Side-chain replacements in a minibinder against a CheW-like protein

A phenylalanine set among prolines in a loop is the most distinctive residue of this site on a bacterial CheW-like domain-containing protein. All structures and outcomes here are model predictions, and experiments might show otherwise.

Target sequence: MNILVFKLGQRSFGLELGYVCEVLRLGQVTPVPFAPPTLLGAMHVRGQVLPVVDLAPLLGEGASPPSIGATCLRSQVESDHLLLHVGRVEEVIDVDDTDESAPQSARPGLVERVQPTARGPLPLLSPEAVLAKLSEQLQEALAWLHPDPEQRAAPRGGA

Starting binder sequence: SEEVRRAVREFPEGVKGVREIEDALEEMRRAGLDMREVLELAREELRESIRRLKKLWGDNPSGIVKKLIEINERVVEYLEEKLRQ

In silico complex, binder last:
């Protein structure tokens, strides 16, 4: 399988190339008020308005402000398209599918598994998990703002 | 007052997520700002922001973007509820 290797801060991550619809340069990002910290805003891509996701805080790194010209990966999960702000793409590697990789267990998370490579273990991103985390954050916000005061979730309800 | 207008204009940009709304309002209250004026101006600024975003994004936003717009509309309703007290 082919894996796109990218860097966030000092750590490298992989994304299976099958998740990458296209590679773009980040343009003007329109901020959206009250968006969760993982959403940098929205960007026009050929007539569509797509969310721009900051992977850094989701993966345990510090927040990455958007910079024009930075690399974005367009990833599709079902009917949703996400623009993944990845900082720097380093390389594409080919890994034997029969390698003895184990599912990553501990972190609820955005890392599907850890792939052995010639340069050591490489955590692989799950775009499905990224979408699920974003949806959870947005649903929590809507529950906190429920129109019926008696049905509003506690701010710490999920925690 | 000009101090209230300034604080309110920065409100949507300075608050990162809905959980921080109450803390931001409390800071303005502790600073001695007129909270009825704060709430009225915040509502109007956010209504204008929502209207602008809807015109920019047209009729066909992604599901994530639709939820973001919905969250902002819910914040307006929350401010309206506070004003009706």
């Amino acid at each position: 399988m082919n894996i796109l290797v990218f860097k966030l801060g000092q750590r490298s991550f992989g994304l299976e190339l099958g998740y990458v619809c296209e590679v773009l340069r980040l343009g003007q990002v329109t901020p959206v008020p009250f968006a969760p910290p993982t959403l940098l805003g929205a960007m026009h891509v050929r007539g569509q308005v797509l969310p721009v996701v900051d992977l850094a805080p989701l993966l345990g790194e510090g927040a990455s402000p958007p910079s024009i010209g930075a690399t974005c990966l367009r990833s599709q999960v079902e009917s949703d398209h996400l623009l993944l702000h990845v900082g720097r793409v380093e390389e594409v590697i080919d890994v034997d599918d029969t390698d003895e990789s184990a599912p990553q267990s501990a972190r609820p998370g955005l890392v599907e598994r850890v792939q052995p490579t010639a340069r050591g273990p490489l955590p692989l991103l799950s775009p499905e998990a990224v979408l699920a985390k974003l949806s959870e954050q947005l649903q929590e916000a809507l529950a906190w703002l429920h129109p019926d005061p008696e049905q509003r979730a506690a701010p710490r309800g999920g925690a | 007052s000009e101090e209230v207008r300034r604080a309110v204009r920065e409100f949507p940009e300075g608050v990162k997520g809905v959980r921080e709304i109450e803390d931001a309002l409390e800071e303005m209250r502790r600073a001695g700002l007129d909270m009825r004026e704060v709430l009225e101006l915040a509502r109007e600024e956010l209504r204008e922001s929502i209207r602008r975003l809807k015109k920019l994004w047209g009729d066909n936003p992604s599901g994530i973007v639709k939820k973001l717009i919905e969250i902002n509309e819910r914040v307006v309703e929350y401010l309206e509820e506070k004003l009706r007290q």

The 85-residue binder surrounds that residue, target Phe34, with Phe11, Val15, Ile21, Leu46 and Val75. Its fourth helix lies along target Leu138, Leu142 and Leu145, its second meets target Trp144, and its third reaches target Val49. Each variant is compared with the baseline, the best design so far, and only improvements are carried forward.

(1) Glutamine in place of Asn72 likely leaves predicted binding unchanged. The longer amide still touches target Pro33 but loses the hydrogen bond to its backbone. New hydrogen bonds elsewhere, to target Val49 and Asp80, may compensate.

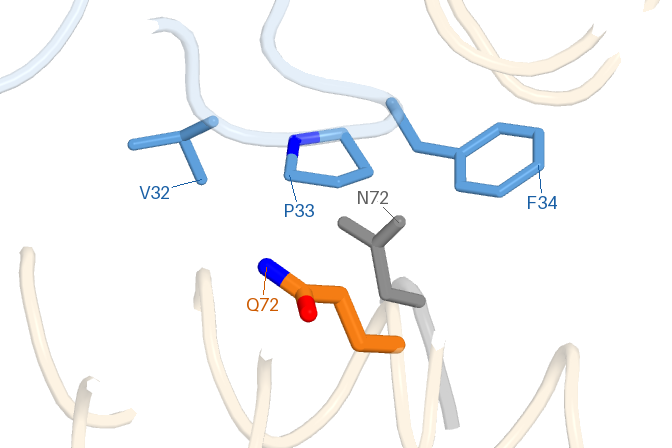
Glutamine (orange) in place of Asn72 (gray), with target Val32, Pro33 and Phe34 (blue). Dashes in these pictures mark polar contacts in a single prediction; some don't hold up in repeat predictions, and the text doesn't count them.

(2) With phenylalanine in place of both Leu53 and Ile64, and isoleucine in place of Leu68, predicted affinity diminishes. Phe53 settles against the target loop and Phe64 adds target Leu82 and Leu134, while Ile68 loses target Ala35. Broader hydrophobic contact need not mean better fit, although no single replacement can be blamed.

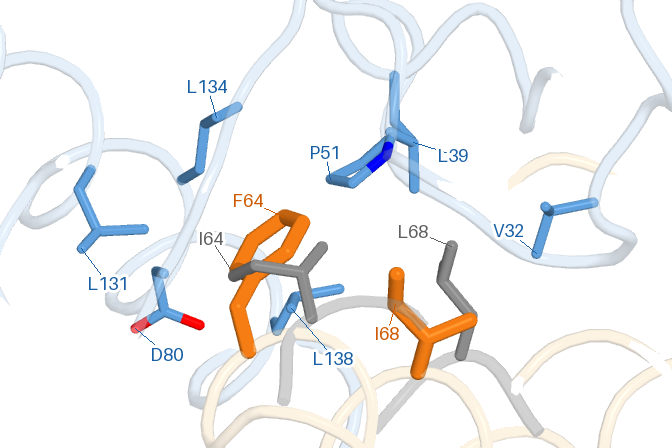
Phenylalanine in place of Ile64 and isoleucine in place of Leu68, with target Val32, Pro51, Leu134 and Leu138.

(3) For phenylalanine in place of Leu68, the computed verdict is detrimental. The ring keeps target Val32, Leu39 and Leu138 but trades Ala35 for Leu134. Isoleucine also loses Ala35, suggesting that leucine's shape suits this pocket.

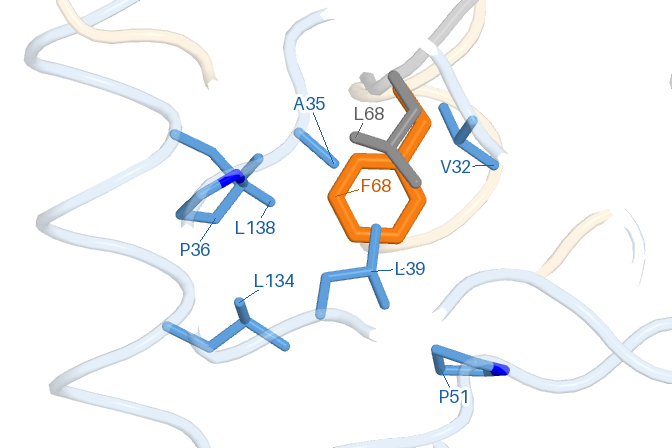
Phenylalanine in place of Leu68, among target Val32, Ala35, Leu39, Leu134 and Leu138.

(4) Modelled binding with methionine in place of Gly17, tryptophan in place of Glu22 and leucine in place of Lys67 is tentatively unchanged. Met17 only grazes target Phe34, position 22 shifts from target Trp144 to Leu145, and Leu67 keeps target Leu138 while adding Gln139.

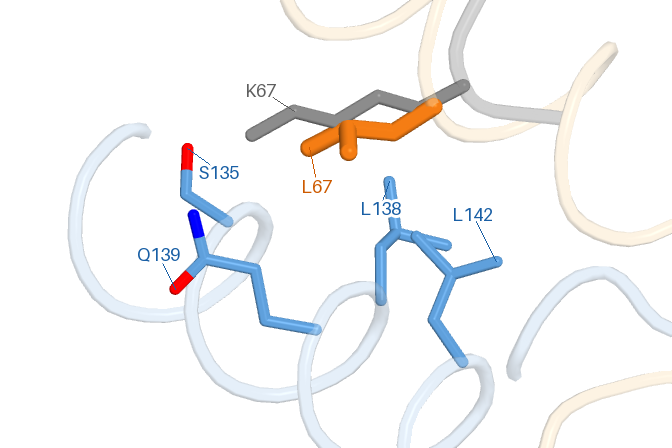
Leucine in place of Lys67, beside target Leu138 and Gln139.

(5) Tyrosine in place of Lys67 is, in short, expected to make no difference. The ring retains target Leu138 and adds Leu142, so lysine's aliphatic stem may already supply the useful packing.

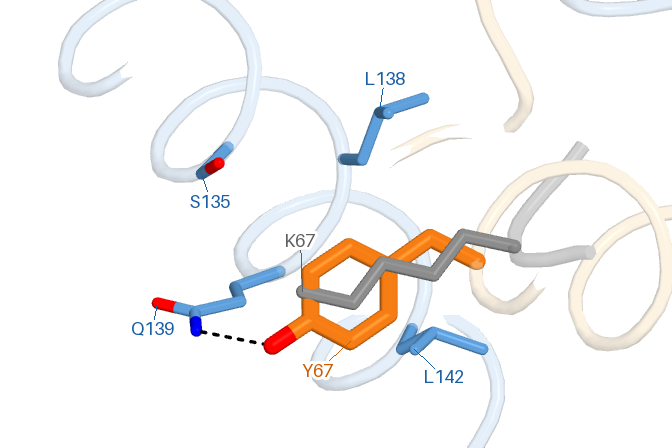
Tyrosine in place of Lys67, beside target Leu138 and Leu142.

(6) With methionine in place of Phe11, predicted affinity improves, giving a new baseline. Contact with target Phe34 actually lessens, and binder Glu81 loses its salt bridge to target Arg152. The contacts do not explain the gain, though a flexible side chain might ease crowding around Phe34.

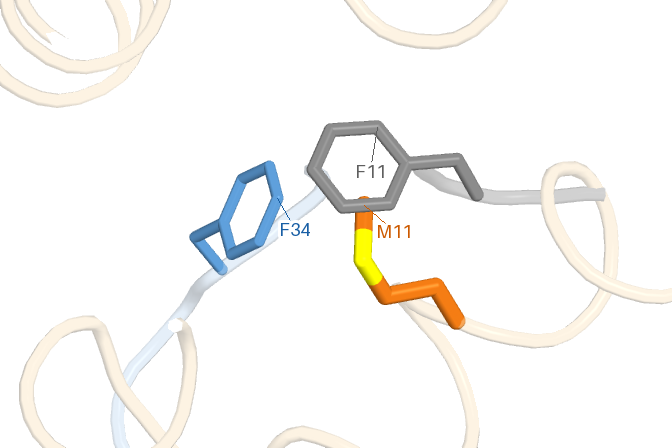
Methionine in place of Phe11, near target Phe34.

(7) Lysine in place of Leu53 is computed to be inconsequential. Leucine only brushes the target loop, whereas lysine rests on target Val32 and hydrogen-bonds to the Pro31 backbone. The cost of desolvating its charge may cancel that benefit.

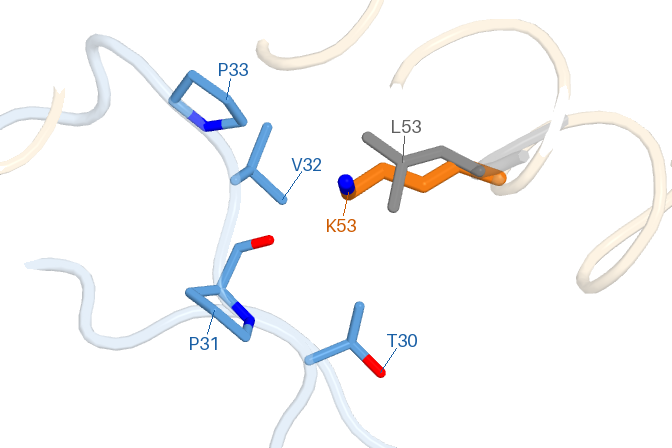
Lysine in place of Leu53, along target Thr30 to Pro33.

(8) Modelled binding with arginine in place of Leu46 is tentatively reduced. Both side chains lie against target Pro33 and Phe34, so the penalty plausibly comes from bringing a charge against these nonpolar rings.

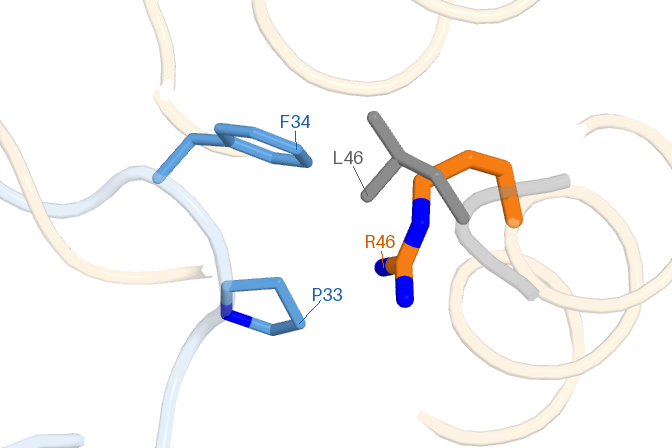
Arginine in place of Leu46, beside target Pro33 and Phe34.

(9) For arginine in place of Asn60, the prediction is likely worse binding. Asparagine hydrogen-bonds to the backbone of target Gly47 and pairs its own backbone with target Val49. Arginine holds no lasting contact, which suggests that the binder loop loses an anchor.

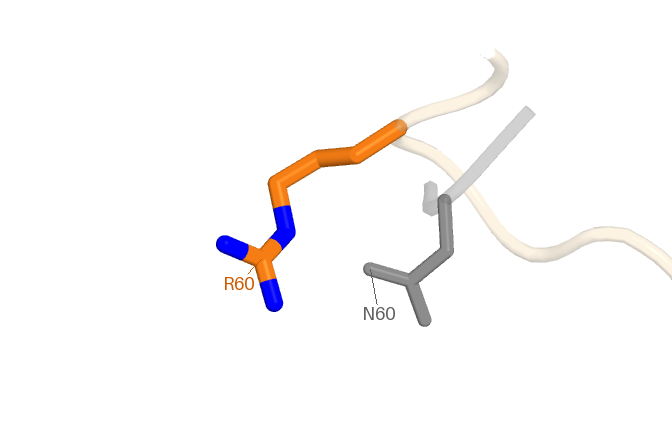
Arginine in place of Asn60, with the old binder overlaid on the new pose and no target residue near enough to draw.

(10) With proline in place of Glu22, predicted affinity rises, and this variant becomes the baseline. Glutamate by now scarcely reaches target Trp144, whereas proline sits against it, and binder Tyr78 joins in. The favorable stacking of proline on an indole ring may contribute.

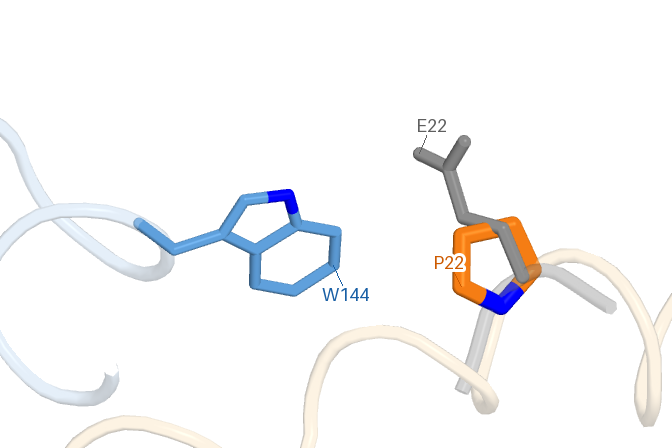
Proline in place of Glu22, beside target Trp144.

(11) For arginine in place of both Glu10 and Glu27, with lysine in place of Leu53, the computed verdict is beneficial, and all three enter the baseline. Lys53 again meets target Val32, while positions 10 and 27 make no stable contact before or after. Lysine alone is neutral on an earlier baseline, so the more positive overall charge may matter, but the credit cannot be divided.

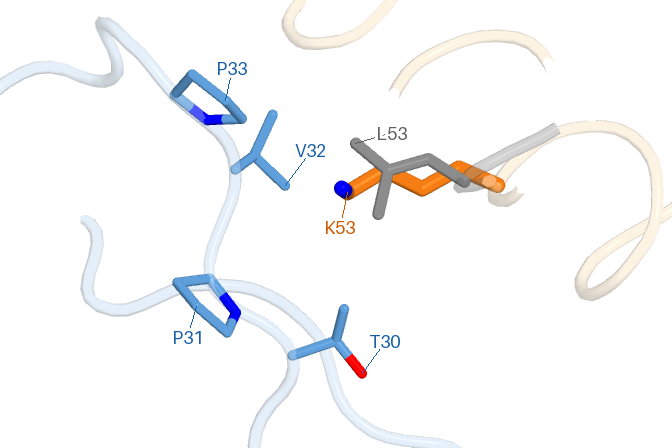
Lysine in place of Leu53, with target Thr30, Pro31, Val32 and Pro33.

(12) Modelled binding with glutamate in place of Arg5 and phenylalanine in place of both Trp57 and Tyr78 appears unchanged. Position 5 stays out of contact. Phe57 preserves packing against target Thr30, Ala42 and Val49 and adds Val32, while Phe78 keeps target Trp144 and Leu145 but loses Arg152. A plain aromatic ring may suffice at both positions.

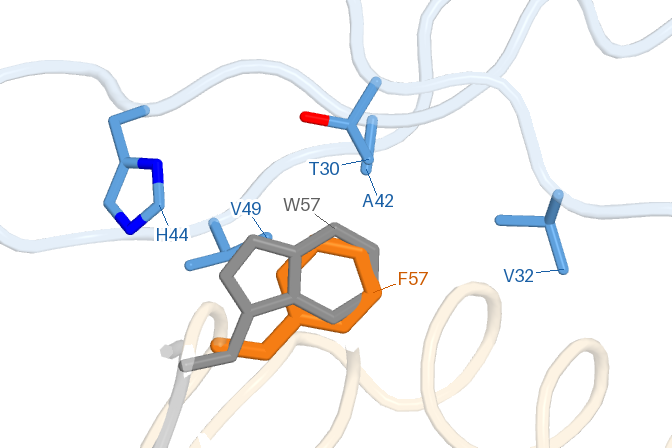
Phenylalanine in place of Trp57, among target Thr30, Val32, Ala42 and Val49.

(13) Histidine in place of Gly17, asparagine in place of Arg19 and isoleucine in place of Pro22 together give far worse predicted binding. His17 gains contact with target Trp144 and Asn19 retains it, but Ile22 and binder Tyr78 lose it. Binder Tyr78 and Glu81 also release target Arg152. Disrupted packing around Trp144 is a plausible cause, though no replacement is isolated.

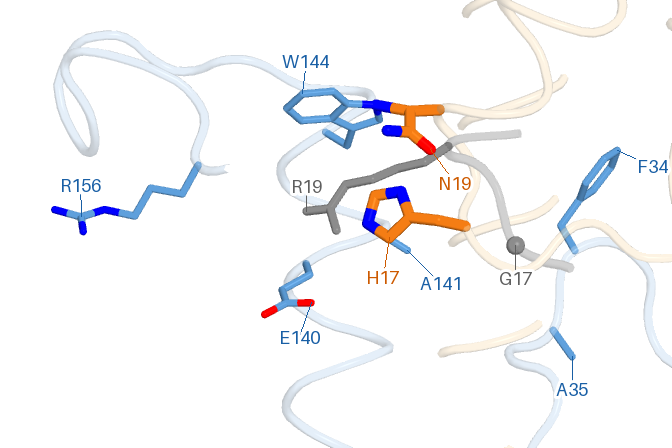
Histidine in place of Gly17 and asparagine in place of Arg19, near target Phe34, Glu140 and Trp144.

(14) With valine in place of Leu56, predicted affinity is retained. Leucine only skims target His44 and the shorter valine loses touch, suggesting that this contact contributes little.

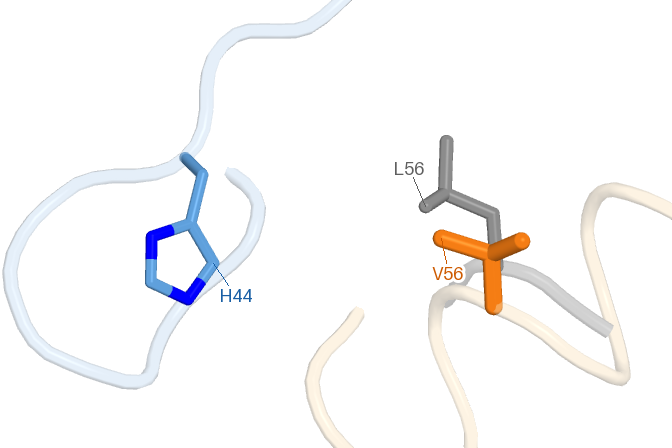
Valine in place of Leu56, near target His44.

(15) Tyrosine in place of Arg19 is predicted to be inconsequential. It stays against target Trp144 and adds hydrogen bonds to the backbone of Glu140 and Ala141. Losses elsewhere, including the salt bridge from binder Glu81 to target Arg152, may offset these.

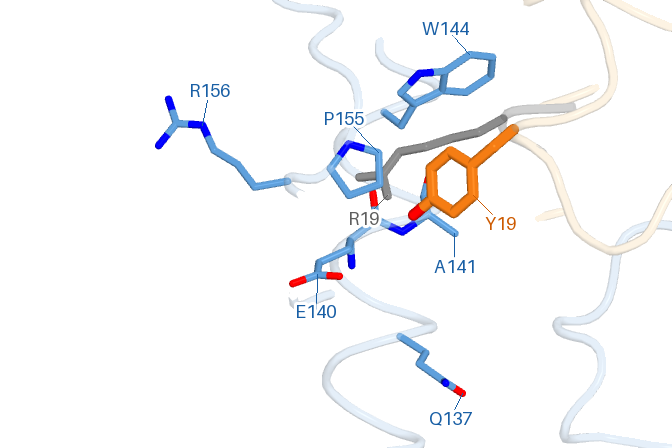
Tyrosine in place of Arg19, with target Glu140, Ala141 and Trp144.

(16) Modelled binding with glutamate back in place of Pro22 is tentatively reduced. Both residues meet target Trp144 here, so the contacts alone do not explain the loss. The reversal agrees with variant 10 and suggests that proline's rigid ring matters more than mere proximity.

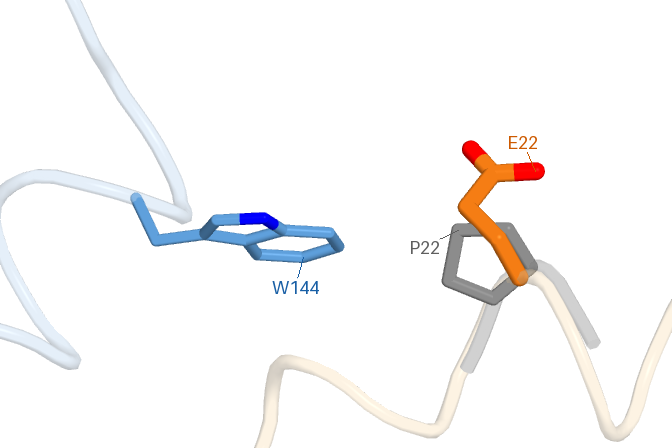
Glutamate in place of Pro22, beside target Trp144.

(17) Tyrosine in place of both Trp57 and Glu81, with phenylalanine in place of Ile71, is expected to weaken binding. Tyr57 keeps only target Val49, and Tyr81 forfeits the salt bridge to target Arg152. Phe71 leaves target Leu142 and spreads to the Phe34 loop, while binder Leu46 loses Phe34. Any of these changes could contribute.

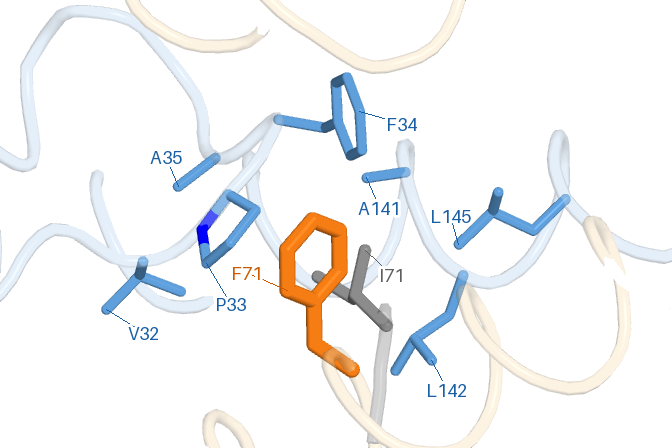
Phenylalanine in place of Ile71, among target Val32, Phe34, Ala141 and Leu145.

(18) With leucine in place of Trp57, predicted affinity falls below the baseline. Leucine keeps target Val49 but loses Thr30 and Ala42, and the backbone hydrogen bonds from binder Asn60 and Ser62 to Val49 disappear. A side chain spanning this patch may steady the adjoining binder loop.

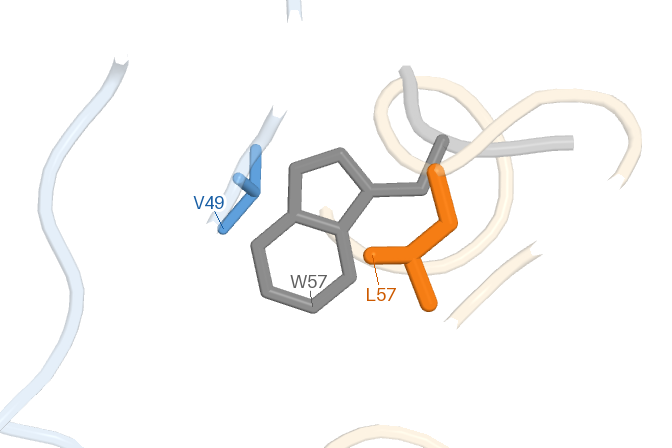
Leucine in place of Trp57, near target Val49, with the old binder overlaid on the new pose.

The best design is variant 11, which carries Arg10, Met11, Pro22, Arg27 and Lys53. It is predicted to bind far better than the starting design, and its interface is modelled with confidence.

Final binder sequence: SEEVRRAVRRMPEGVKGVREIPDALERMRRAGLDMREVLELAREELRESIRRKKKLWGDNPSGIVKKLIEINERVVEYLEEKLRQ

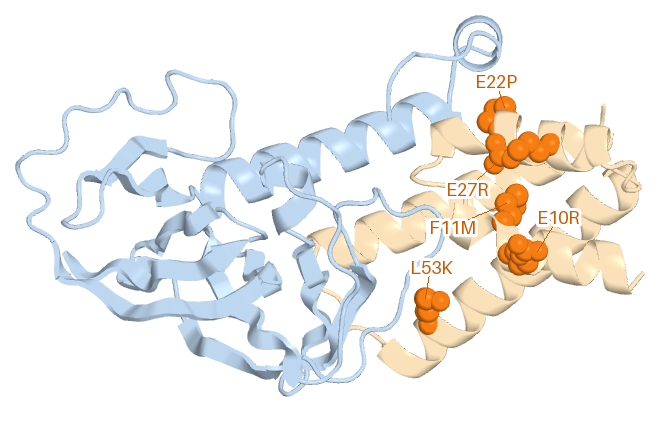
The final complex, with the target pale blue, the binder pale orange and the side chains that differ from the start as orange spheres.

The predictions favor a binder that covers this target with closely fitted nonpolar side chains. Around target Phe34, they prefer methionine to phenylalanine at binder position 11 and leucine to arginine at 46. Binder Ile64, Leu68 and Ile71 line the surface around target Leu138, while target Trp144 is best served by proline at 22, accompanied by an aromatic ring at 78. Near target Val49, they favor binder Asn60 for its hydrogen bonds and tryptophan, or possibly phenylalanine, at 57. Binder positions 19, 56, 67 and 72 tolerate the single replacements tried, and added positive charge outside the hydrophobic core of the interface may help. The changes to avoid are arginine at 46 or 60, leucine at 57, loss of Pro22, and phenylalanine at 68 or, less certainly, at 64 and 71.